A nanobody against HypA, variant by variant

HypA is a bacterial maturation factor that helps deliver nickel to hydrogenases. The nanobody here is modelled against a site made of one face of a helix, a neighbouring strand and nearby loops.

Target sequence: MHEFSVVKSLVERVCDELSKQGYARACAVRVRRSSAFSEQALREAFRALTRGTPLQDAELLVETTEHLARCSCGAEHVVHSDDLVGHMFVCPACGAVMEIDEHGDLWLLEVEVEEPGS

Starting nanobody: QVQLVESGGGSVQAGGSLRLSCAASGYTSSLYNMGWFRQAPGKEREGVAALYLPLGLKYYADSVKGRFTVSLDNAKNTVYLQMNSLKPEDTALYYCAASTDRDIFRPRPESYDYWGQGTQVTVSA

In the starting model, the binder's CDR2 loop pairs backbone to backbone with target strand residues V111 and V113, and rests side chains against the helix from R13 to L18. CDR3 reaches target Q21, Y23 and E115. Numbering is sequential along each chain and follows no antibody scheme.

All structures and outcomes here are computed predictions of the interface, not measurements. Each variant is built on the best design so far and compared with it.

What does P107Y+R108K do in CDR3? Prediction: it greatly weakens binding. Binder P107 grazes target Y23, and R108 forms a salt bridge with target E115. The variant cannot be placed reliably on HypA. Losing proline's rigidity or arginine's reach could be responsible, but the two cannot be separated.

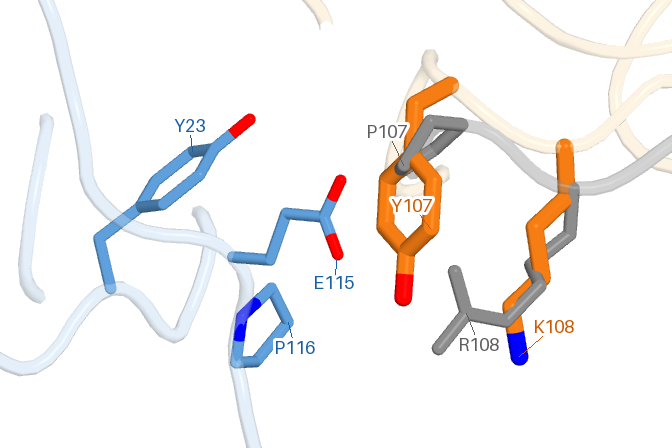
P107Y+R108K near target Y23, E115 and P116, with old side chains gray, new ones orange and target residues blue. The close-ups each come from a single predicted structure, whose polar contacts are dashed; the discussion ignores those that don't recur across predictions.

How about K58N+R108N, spanning CDR2 and CDR3? Prediction: this variant comes out far behind. Binder K58 and R108 pair with target E110 and E115, respectively. Short, neutral asparagine can make neither salt bridge, which may explain why no convincing complex emerges.

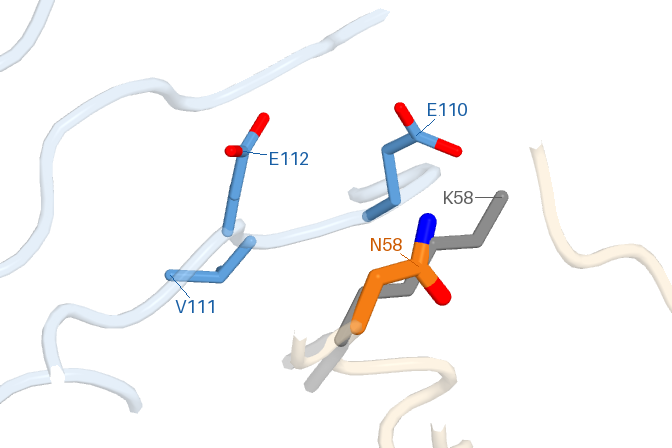
K58N laid onto the earlier pose, beside target E110, V111 and E112.

What if D103R reverses a charge in CDR3? Prediction: the variant is expected to be a much weaker binder. Binder D103 lies at the fringe of target K20 and Q21. Arginine might repel that lysine, though the model is too uncertain to show it.

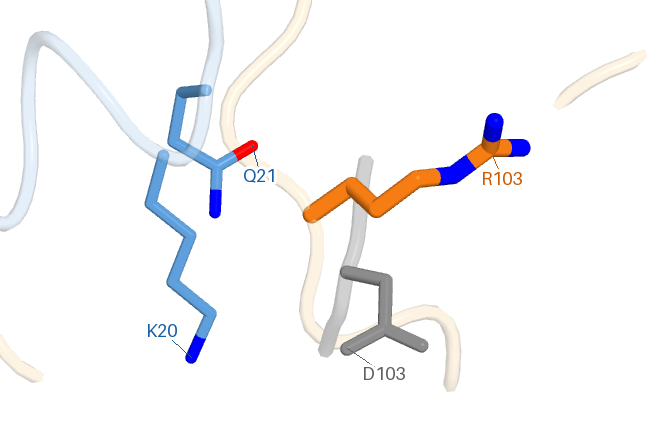
D103R laid onto the earlier pose, near target K20 and Q21.

How does L55F+L57F fare in CDR2? Prediction: it strengthens binding, and both substitutions are carried forward. Binder F55 keeps leucine's contacts with target R13 and E17 but gives up V14 and L108. F57 still sits against target L18, V111 and V113, and adds E17. The larger rings may fill the space between helix and strand more fully, although neither can take the credit alone.

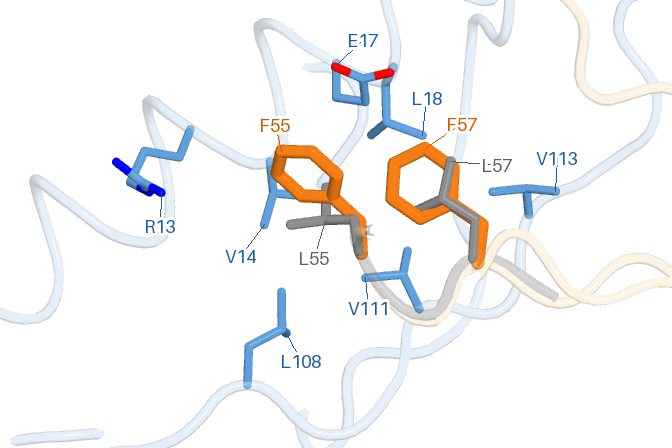
L55F+L57F among target R13, V14, E17, L18, L108, V111 and V113.

What happens with G56T, between those phenylalanines? Prediction: binding is expected to be far weaker. Binder G56 makes a backbone hydrogen bond with target V111, whereas the threonine variant finds no dependable fit. A side chain that branches right beside the backbone may be awkward this close to the strand.

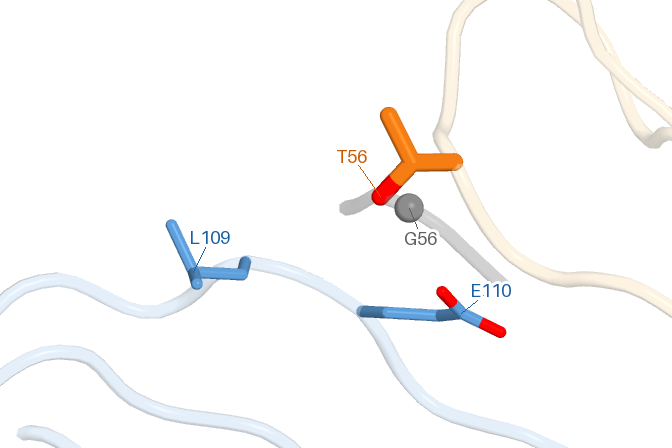
G56T beside target L109 and E110.

And F57I, one position along? Prediction: it falls far behind the best design so far. Binder F57 spans target E17 and L18 on the helix and V111 and V113 on the strand. With isoleucine the docking becomes uncertain, suggesting that hydrophobicity is not enough without the shape to bridge them.

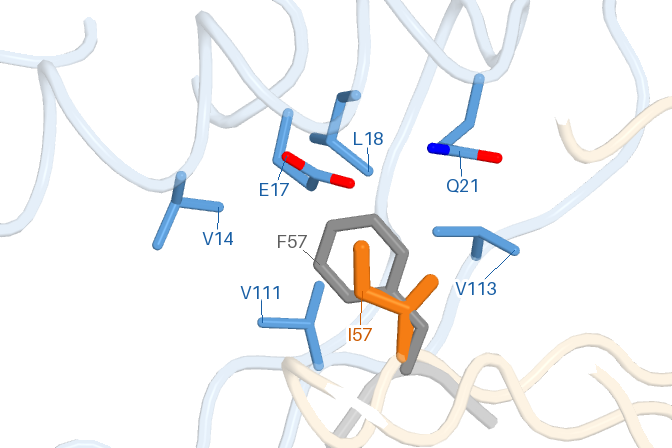
F57I among target V14, E17, L18, Q21, V111 and V113.

What does K58R change in CDR2? Prediction: it comes out ahead and joins the best design so far. Like lysine, binder R58 lies against target E110, forms a salt bridge with it, and makes backbone hydrogen bonds to V111 and V113. Arginine's broader charged group may suit the glutamate, but the unchanged contacts do not explain the gain.

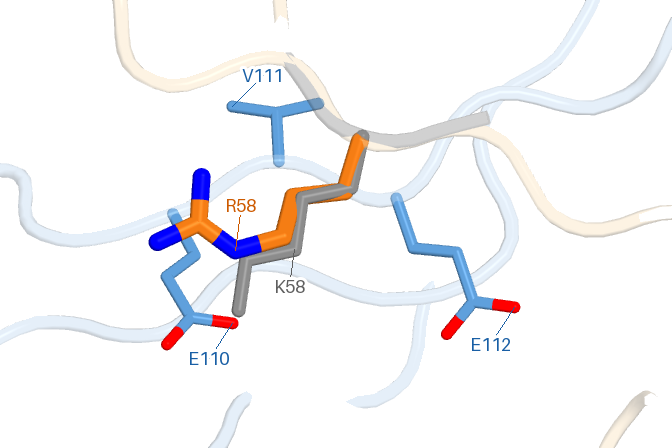
K58R beside target E110, V111 and E112.

Back in CDR3, how does D103Y do? Prediction: it weakens binding sharply. In the best design so far, binder D103 forms a salt bridge with target K20. Tyrosine replaces that charge with bulk, a plausible reason the variant has no clear placement.

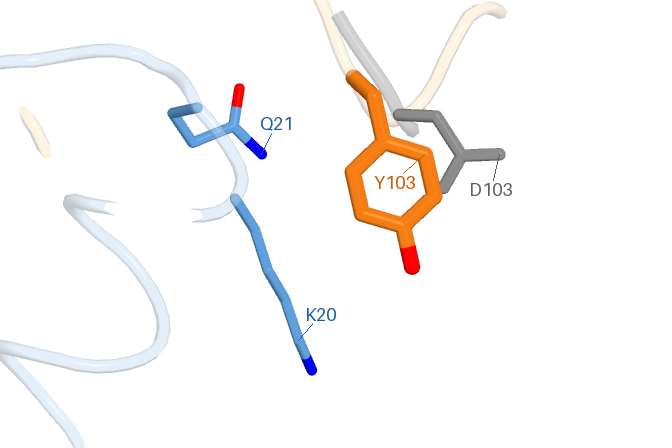
D103Y near target K20 and Q21.

What comes of P107G in the same loop? Prediction: a much weaker binder is expected. Binder P107 only brushes target Y23, so direct contact hardly explains why the glycine variant docks unreliably. Proline restricts the backbone while glycine frees it, so loop shape may be what matters.

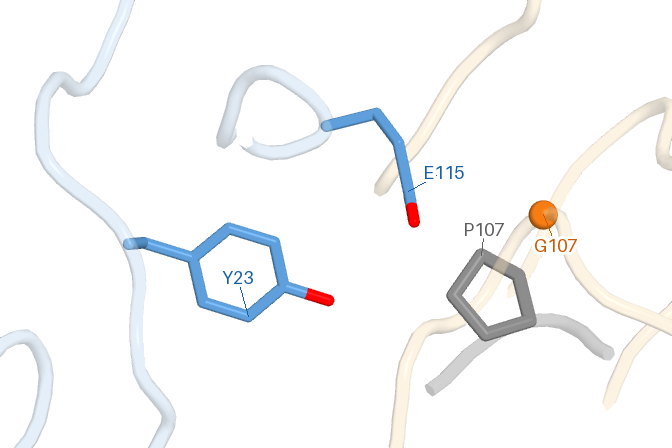
P107G near target Y23 and E115.

Where does R102F, also in CDR3, land? Prediction: it comes out far behind. Binder R102 makes a backbone hydrogen bond to target Q21 but sits near the similarly charged K20. Removing that repulsion might seem helpful, yet phenylalanine yields no trustworthy complex. Perhaps an oily ring suits this polar edge poorly.

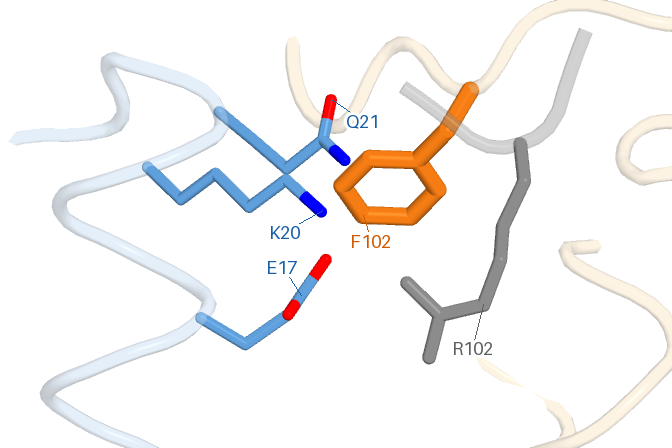
R102F laid onto the earlier pose, near target E17, K20 and Q21.

What about nearby F105L? Prediction: binding is expected to weaken greatly. Binder F105 leans on target Y23 and makes backbone hydrogen bonds to Q21 and Y23. The leucine variant's position is unresolved, hinting that contact between the aromatic rings helps seat CDR3.

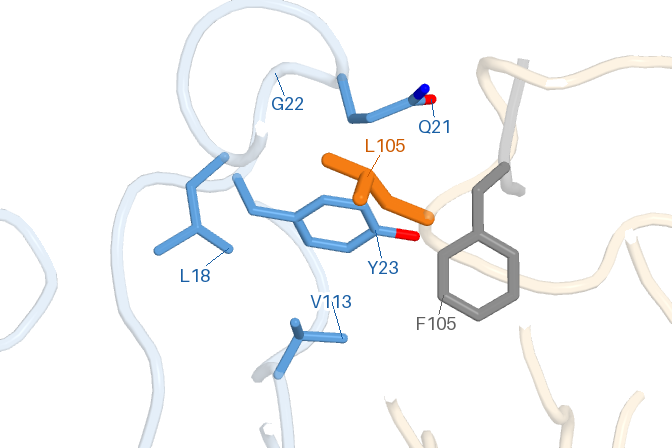
F105L laid onto the earlier pose, among target L18, Q21, G22, Y23 and V113.

How does Y59F+D103S, touching both loops, compare? Prediction: it finishes far behind. Binder Y59 hydrogen-bonds to target E115, and D103 pairs with target K20. The substitutions remove tyrosine's hydroxyl and aspartate's charge, and either loss could account for the uncertain complex.

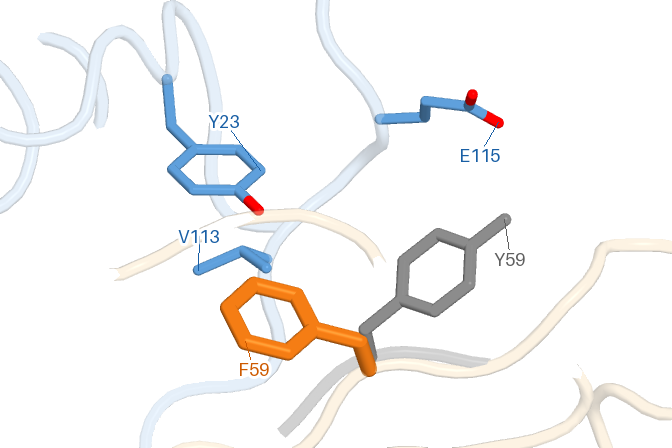
Y59F laid onto the earlier pose, near target Y23, V113 and E115.

What does G56N do in CDR2? Prediction: binding is about unchanged, so glycine stays. Binder N56 keeps the backbone bond to target V111, touches L109, and adds hydrogen bonds to the backbone of L108 and L109. There is evidently room for a side chain, but the new bonds may only repay the cost of stripping water from the amide.

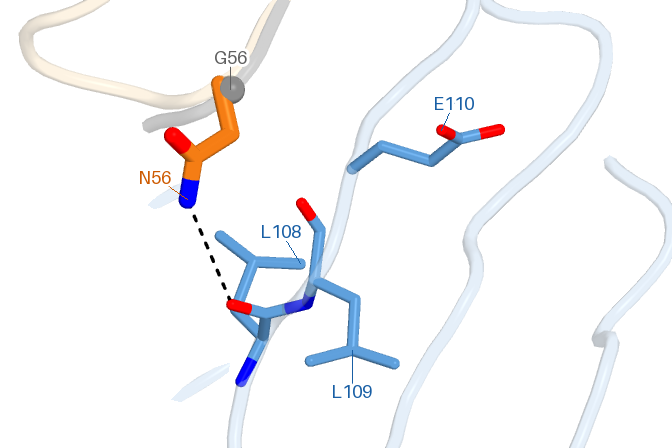
G56N beside target L108, L109 and E110.

What if Y52W enlarges a CDR2 ring? Prediction: the variant is expected to be a far weaker binder. Binder Y52 rests on target E17 and hydrogen-bonds to E17 and Q21. Tryptophan lacks the hydroxyl and may crowd the helix, though there is no reliable structure to confirm this.

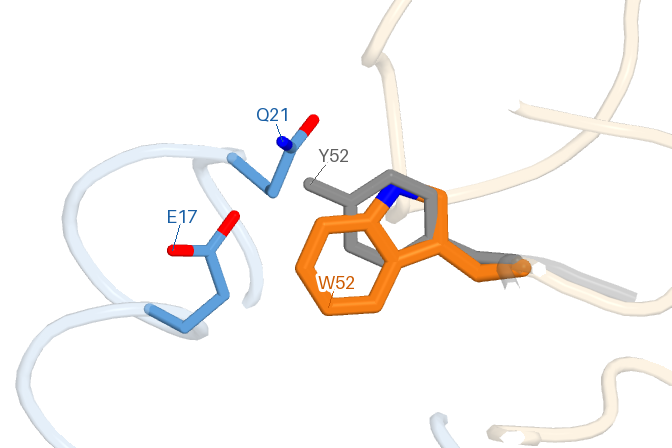
Y52W laid onto the earlier pose, beside target E17 and Q21.

How does F57V turn out? Prediction: it weakens binding by a wide margin. The model cannot settle on a complex, and valine is probably too short to link target L18 with V111 and V113 as binder F57 does. Like isoleucine, it also branches near the backbone, which leucine and phenylalanine do not.

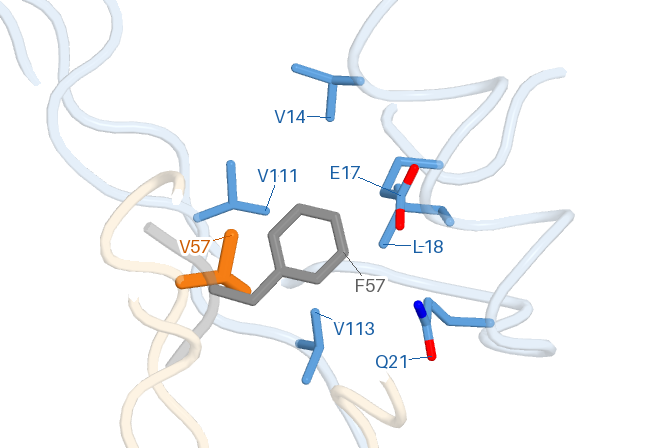
F57V among target V14, E17, L18, Q21, V111 and V113.

What happens with G56P? Prediction: it comes out far ahead and is kept. Binder P56 retains glycine's backbone bond to target V111 and adds packing against L108 and L109. Its ring may hold CDR2 in a suitable bend while offering a nonpolar surface, a combination neither threonine nor asparagine provides.

The rest of the interface shifts too. Binder F55 now touches target L108, F57 reaches target Q21, and framework K65 gains a salt bridge with target E112. Meanwhile, binder Y52 loses its hydrogen bond and packing with target E17, and R102 loses its backbone bond to target Q21.

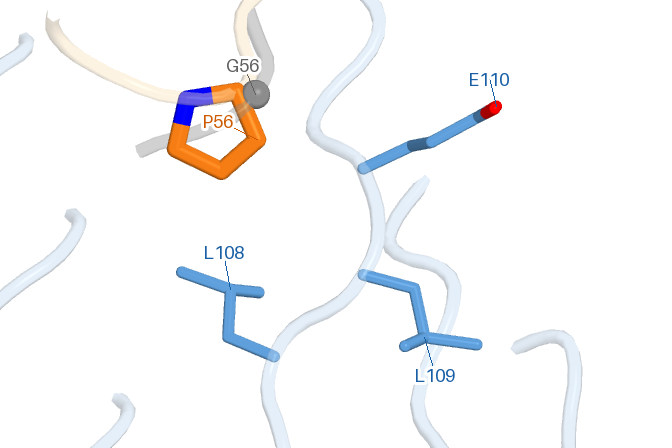
G56P beside target L108, L109 and E110.

The best design overall is L55F+G56P+F57 in CDR2 followed by arginine, or L55F+G56P+L57F+K58R relative to the start. Its interface is modelled with confidence, and its predicted binding is much stronger than the starting nanobody's.

Final sequence: QVQLVESGGGSVQAGGSLRLSCAASGYTSSLYNMGWFRQAPGKEREGVAALYLPFPFRYYADSVKGRFTVSLDNAKNTVYLQMNSLKPEDTALYYCAASTDRDIFRPRPESYDYWGQGTQVTVSA

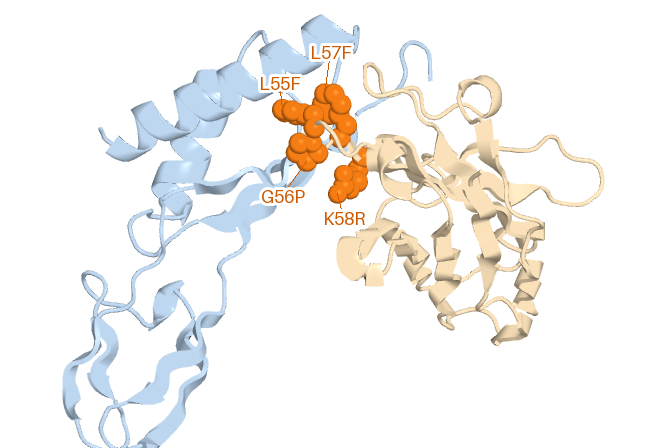
The final complex, with HypA pale blue, the nanobody pale orange and the side chains of L55F+G56P+L57F+K58R as orange spheres.

For this site, the predictions favor a CDR2 that pairs its backbone with target V111 and V113 and covers the adjoining nonpolar surface. That means phenylalanines at binder positions 55 and 57 against the helix, proline at 56 against target L108 and L109, and arginine at 58 beside target E110. Around this core, binder Y52 meets target Q21, Y59 meets E115, Y60 and K65 meet E112, and the aromatic F105 rests on Y23 and V113.

The predictions disfavor side chains that branch near the backbone at binder positions 56 and 57, tryptophan at 52 and leucine at 105. They also favor keeping R102, D103, P107 and R108: every variant that alters CDR3 comes out far behind, although R108 is only changed alongside another residue.